Designing a minibinder for pyrrolidone-carboxylate peptidase

The target is pyrrolidone-carboxylate peptidase from Thermococcus onnurineus.

Target sequence: MKVLITGFEPFGGEEINPSWEAVRRLPDEIAGAELIKRQLPVTFRGVRELLPRLIVETKPDLVILTGQAGGRPNITVERVAINVMDSTMPDNEGYTPEDEPIFEGAPDAYFATLPIKAIVKALREAKIPAAVSNTAGTYVCNTAMYTVLHTIAVAGMETKAGFIHVPFIHEQALDKPRPSMALETVVKAYEVIIKTSLKA

Starting binder: RMNLRKILEEFVRASKKGKINLEKFLKLFYSVFSDEEREELIEIAEELEKEGKMPVDIRHIFK

Here is the predicted structure of the unmutated complex.
């Protein structure tokens, strides 16, 4: 079994991204599954170009994309990605799309194929605040989630995939009043998410 | 390094079994490929077409 798990590079003036900090701290194997760890660019173009190649090259059984959702106090498991790029915040290449499709002529939306409710239940049982989110936004994280799900669909793969948003970690909140979660707790959450997803 | 010929042959076989839409797959990868990768994809697809292996008209796909 192969699990592709991703985090993002820093963006928005932050020096770190908790999603990548957590991914890189994971062991190389969990519950008999090999972890393939990749850091994604925070660019609309980059995730659209990289993720289809990565999926067909590695042929993972499970794809868990992770990213920072600053201001959220809990881990959120995304239900849906939509075929829209829309942002007033530039990506790391300075691009600010306005109501543009991710892929012209592709479906409006894809549901995650992770066991999203079982994941939230398992996280809460582990004393980790978590919820289902019904929007991943329209920034690079949504584009990455949509791109993976679309690639899986058009390639006819059995791969299960979805997106996890994480809060700021404590290092990002030392001098700013913002909700945060301990990095160690985010790492544990990723282990719970992977184990729960492998059982489904 | 992606072995594009091997990958395309696998997806052509999957398309013949009705498992995927090869046209949508090719359009996706053409849209995300560099100019060099697009040229390689076209060359391989043309070779497979000459071998009678391509189930779709590739000229329509690669505008």

All structures and changes in binding described here are computed predictions, unconfirmed by measurement.

1. Problem: What does Phe29Met do in the binder's second helix? Solution: Predicted binding is about the same, so the parent sequence stays. Phenylalanine rests against target Pro52 and Val56, while methionine keeps only Val56, suggesting that the ring is dispensable.

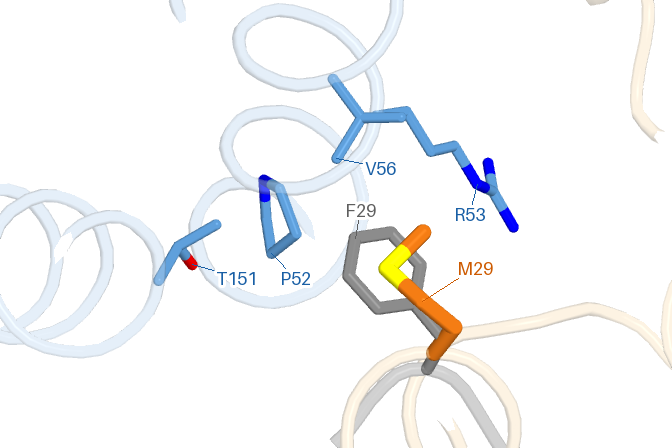
Phe29Met, with the old side chain gray, the new one orange, and target Pro52, Arg53, Val56 and Thr151 blue. Only one of the repeated predictions is pictured each time, with dashes for its possible hydrogen bonds; the description keeps to bonds found in a majority of the models.

2. Problem: How does Ala14Arg fare in the first helix? Solution: This candidate is predicted to bind better and becomes the parent sequence. Alanine has no lasting contact, whereas arginine hydrogen-bonds to the backbone of target Ala155. Its length probably brings a donor to an exposed carbonyl at the end of that target helix.

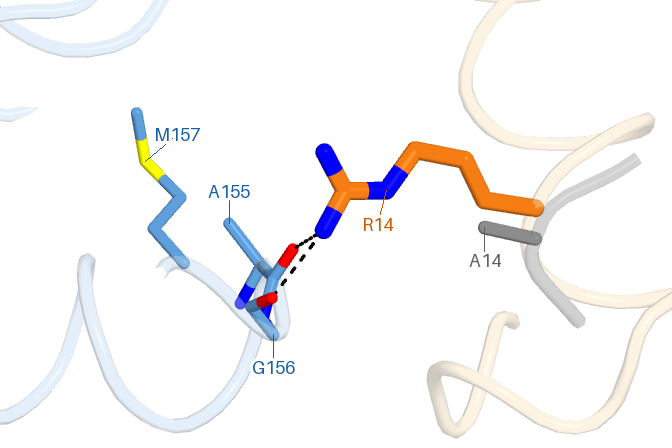
Ala14Arg with target Ala155, Gly156 and Met157.

3. Problem: What follows from pairing the loop substitutions Met2Phe and Asn21Asp? Solution: The modelled interface improves slightly, and both are kept. Phe2 retains methionine's contacts with target Arg53 and Glu57, adding Val56 and a backbone hydrogen bond to Glu57. Binder residue 21 only grazes target Val154 either way. Neither substitution can be credited alone.

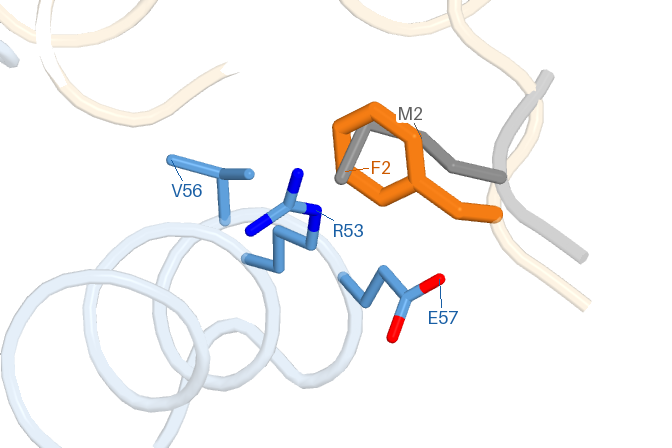
Met2Phe with target Arg53, Val56 and Glu57.

4. Problem: What is the effect of Ser34Asn, in a loop? Solution: It is computed to be neutral and is not adopted. Serine only brushes target Arg53 and asparagine has no consistent partner, so little seems to be at stake.

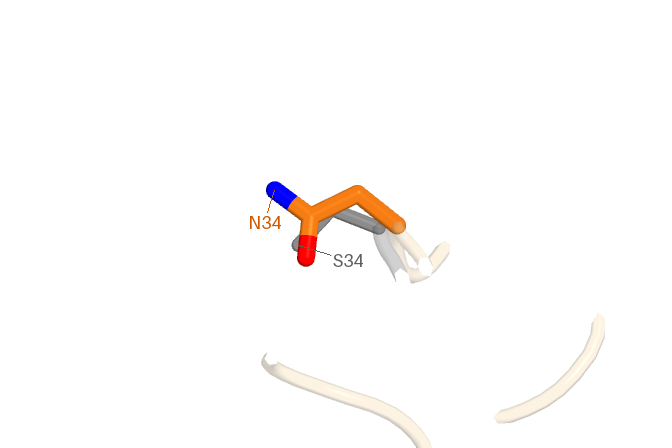
Ser34Asn, with no target residue near enough to draw.

5. Problem: How does the second helix take Leu28Phe? Solution: Predicted binding hardly moves, and leucine stays. The ring adds target Pro52 and His150 to leucine's Phe103, Thr151 and Val154, but binder Phe2 and Ile20 lose contacts, possibly offsetting the gain.

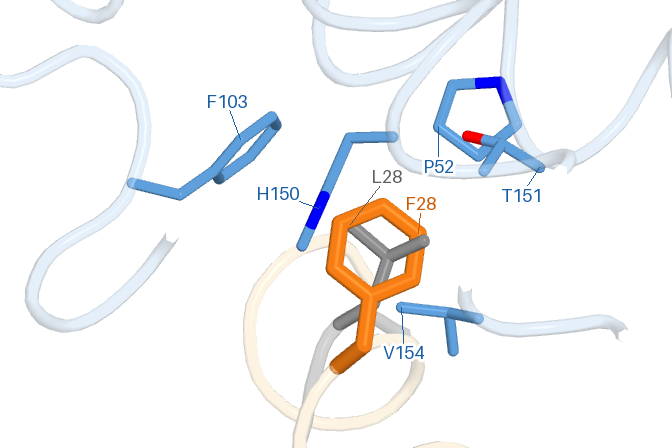
Leu28Phe with target Pro52, Phe103, His150, Thr151 and Val154.

6. Problem: What about Ile7Val in the first helix with Lys24Glu in the second? Solution: The candidate is predicted to bind worse and is dropped. Binder residue 7 still meets target Val56, and residue 24 still meets target Val154. Either the shorter hydrophobe or the reversed charge could be responsible.

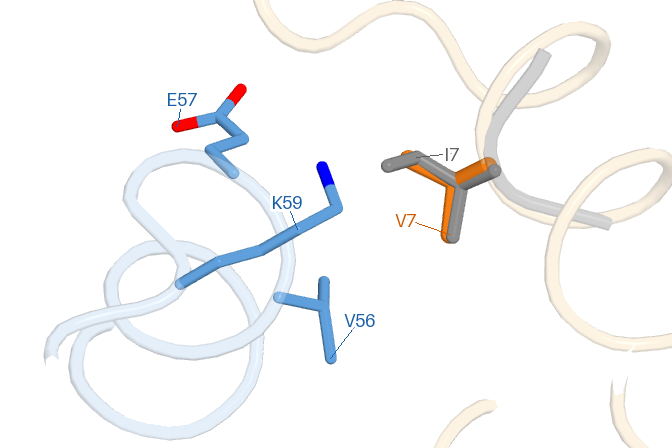
Ile7Val with target Val56, Glu57 and Lys59.

7. Problem: What happens with Lys24Trp? Solution: The modelled interface deteriorates sharply, so lysine remains. It lies against target Val154 in the parent sequence, but with tryptophan the binder cannot be placed reliably. Added bulk or lost charge may be the cause.

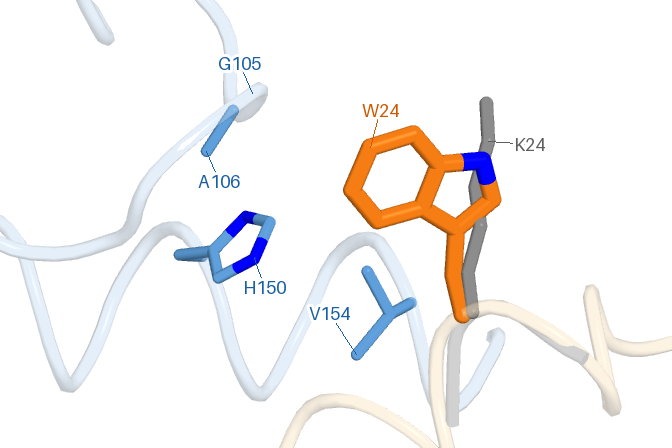
Lys24Trp with target Gly105, Ala106, His150 and Val154.

8. Problem: How does Phe33Glu fare in the loop after the second helix? Solution: It is computed to be strongly unfavorable and is discarded. Phenylalanine leans on target Arg53. Glutamate could in principle pair with that arginine, yet no dependable binding arrangement emerges, suggesting that the ring's packing matters.

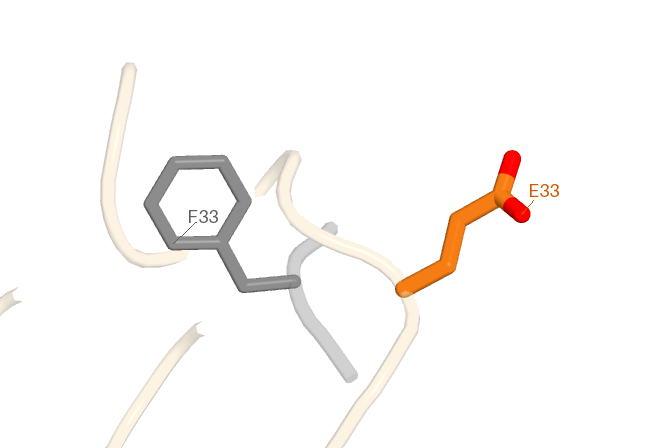
Phe33Glu, with the old binder overlaid on the new pose and no target residue near enough to draw.

9. Problem: What does Arg14Trp do in the first helix? Solution: This candidate is predicted to bind far worse, and arginine stays. In the parent sequence's model, Arg14 only skims target Lys59, Ala155, Gly156 and Met157. With tryptophan the docking is uncertain; perhaps a rigid ring cannot fit where a flexible chain can.

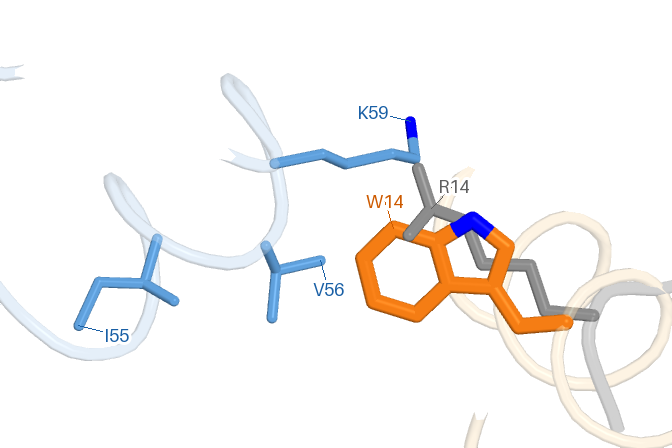
Arg14Trp, with the old binder overlaid on the new pose, beside target Ile55, Val56 and Lys59.

10. Problem: What comes of the loop substitution Met54Leu? Solution: Predicted binding is essentially unchanged, and the parent sequence stands. Neither side chain holds a contact with the target, which fits that result.

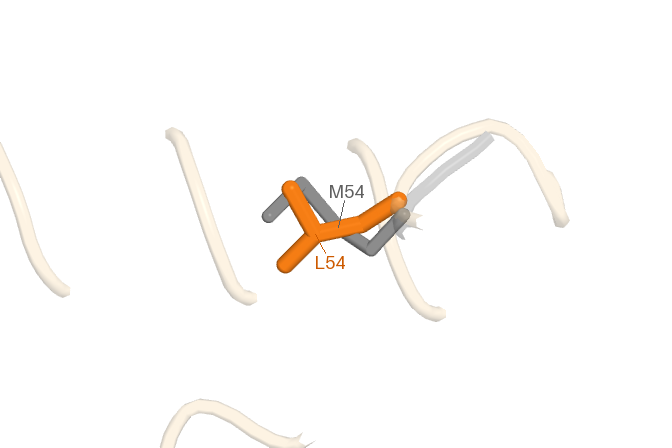
Met54Leu, with no target residue near enough to draw.

11. Problem: How does Ile20Tyr fare in the loop between the first two helices? Solution: The modelled interface deteriorates slightly, so isoleucine stays. Tyrosine adds target Val154 to the existing Ala155 and Gly156 contacts, while binder Phe2 loses target Val56 and binder Val32 loses target Glu49. Accommodating the ring may shift the binder.

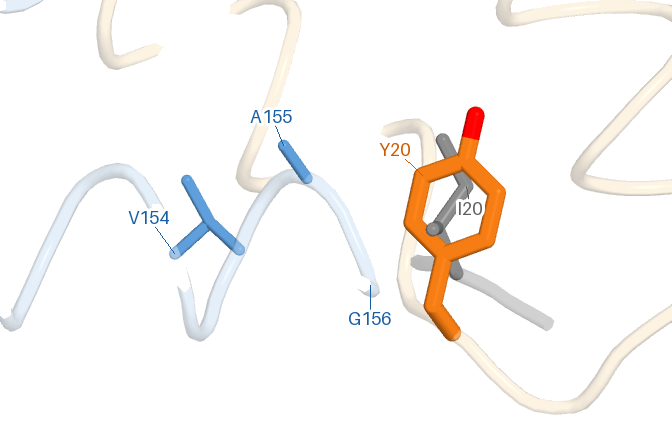
Ile20Tyr with target Val154, Ala155 and Gly156.

12. Problem: What if Ile20Phe accompanies Phe25Met in the second helix? Solution: The pair is computed to be unfavorable and is set aside. Phe20 keeps target Ala155 but loses Gly156, while Met25 keeps target Ala155 and adds Val154. Binder Ile7 and Phe11 also lose packing. The blame cannot be assigned to one substitution.

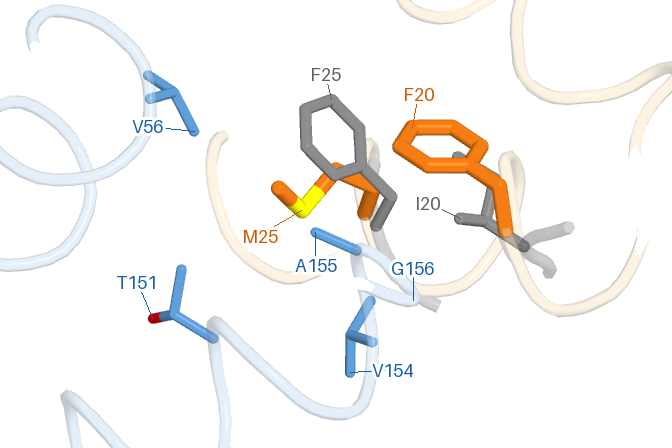
Ile20Phe and Phe25Met with target Val56, Thr151, Val154, Ala155 and Gly156.

13. Problem: What does Ile20Met do? Solution: The candidate is predicted to bind better and becomes the parent sequence. Methionine keeps target Ala155 and gives up Gly156, whose backbone gains a hydrogen bond from binder Arg14. That bond also appears with Tyr20, so it cannot be the whole explanation. An unbranched, flexible chain may simply fit more easily.

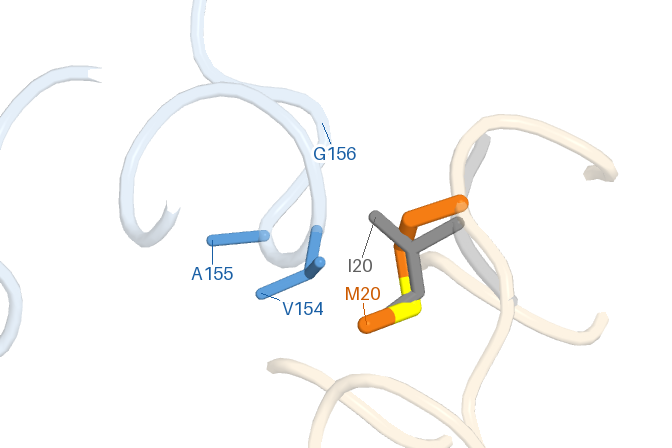
Ile20Met with target Val154, Ala155 and Gly156.

14. Problem: How does the second helix take Lys24Leu? Solution: The modelled interface deteriorates, and lysine is retained. Both side chains touch target Val154, so that contact does not explain the difference. Every candidate replacing Lys24 so far removes a positive charge, which may be what matters.

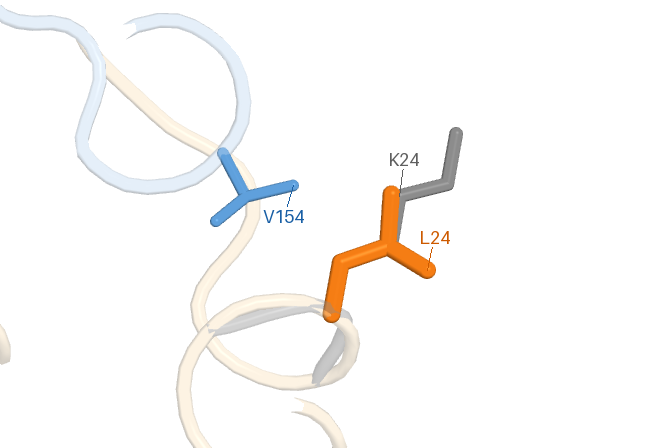
Lys24Leu with target Val154.

15. Problem: What follows from Arg14Lys in the first helix? Solution: It is computed to be slightly favorable and is carried forward. Lysine preserves arginine's hydrogen bonds to the backbone of target Ala155 and Gly156, and also settles against Gly156. Its smaller charged tip may suit this helix end more closely.

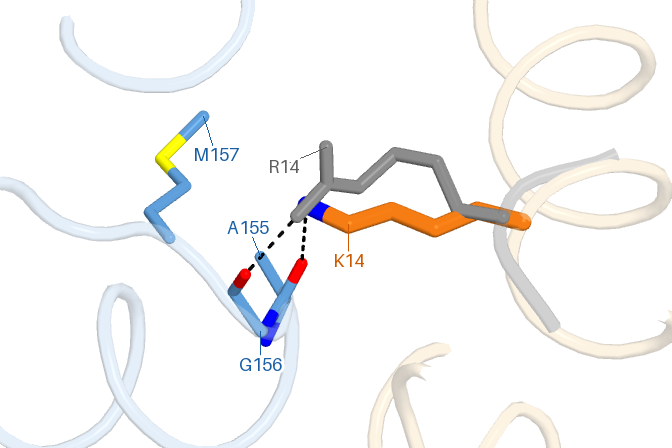
Arg14Lys with target Ala155, Gly156 and Met157.

16. Problem: What does Arg1Gln do at the binder's amino terminus? Solution: Predicted binding stays level, and arginine remains. A glancing contact with target Glu57 becomes a backbone hydrogen bond, but binder Phe2 stops packing against that glutamate, perhaps an even trade.

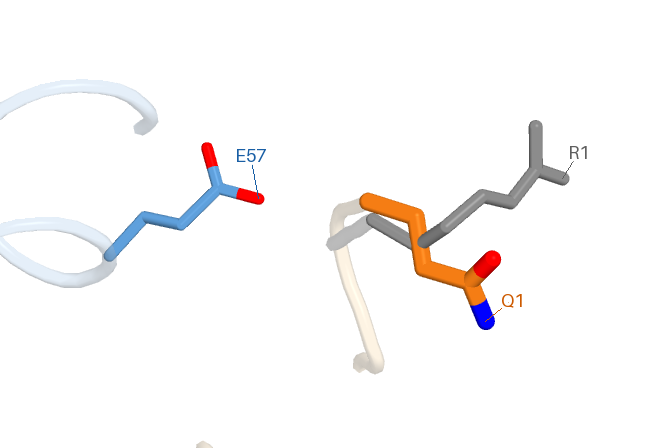
Arg1Gln with target Glu57.

17. Problem: What happens when Arg1Gln and Leu28Phe are combined? Solution: The pair is computed to be neutral and is not kept. Gln1, like arginine, only grazes target Glu57. Phe28 meets the same target residues that leucine now reaches, so the ring seems to offer nothing new.

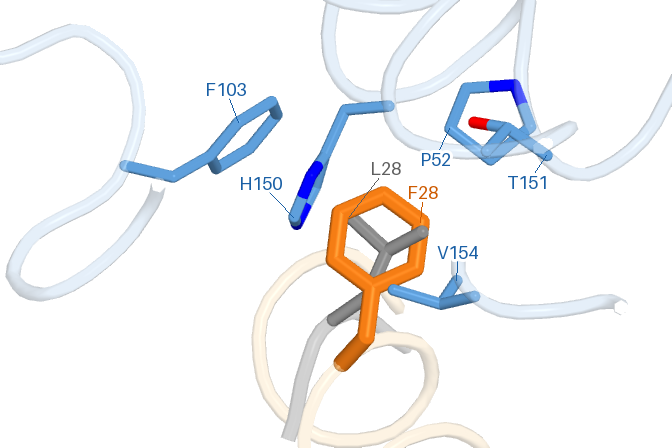
Leu28Phe with target Pro52, Phe103, His150, Thr151 and Val154.

18. Problem: How does Ser15Ala in the first helix fare alongside Leu28Phe? Solution: The candidate is predicted to bind about equally well, so the parent sequence stands. Binder residue 15 has no stable target contact in either form, and residue 28 keeps its partners. Gains and losses elsewhere apparently balance.

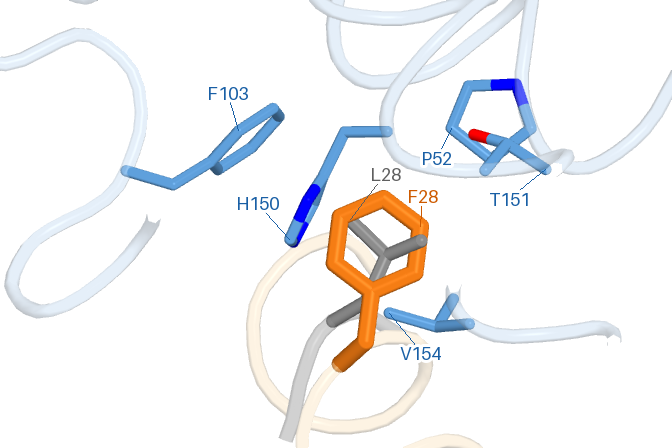
Leu28Phe beside target Pro52, Phe103, His150, Thr151 and Val154.

The best design overall is candidate 15: RFNLRKILEEFVRKSKKGKMDLEKFLKLFYSVFSDEEREELIEIAEELEKEGKMPVDIRHIFK

It carries Met2Phe, Ala14Lys, Ile20Met and Asn21Asp. It is predicted to bind far better than the starting binder, with moderate confidence in the modelled interface.

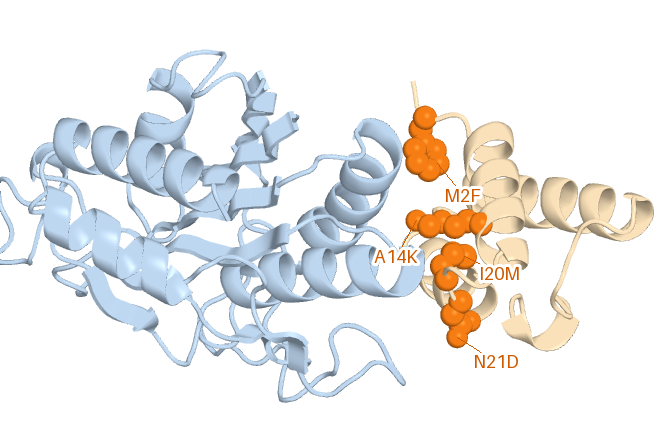
The final complex, with the target pale blue, the binder pale orange and side chains that differ from the start as orange spheres.

What does this target want from a binder? The predictions favor hydrophobic side chains across two target helices. Binder Ile7, Phe11 and Phe29 cover target Val56, while binder Phe11, Met20 and Phe25 cover target Ala155. Binder Leu28 lies among target Pro52, Phe103, His150, Thr151 and Val154, and binder Val32 meets target Arg48, Glu49 and Phe103. Phenylalanine at binder position 28 or methionine at 29 is tolerated without predicted benefit.

Around this core, binder Phe2 and Phe33 rest on target Arg53, and binder Glu10 and Glu37 form salt bridges with target Lys59 and Arg53, respectively. The predictions favor a flexible, positive donor at binder position 14 for the backbone of target Ala155 and Gly156, with lysine slightly ahead of arginine. They also favor methionine at binder position 20 and lysine at 24. They disfavor tryptophan at 14 or 24, leucine at 24, glutamate at 33 and, more tentatively, aromatic rings at 20.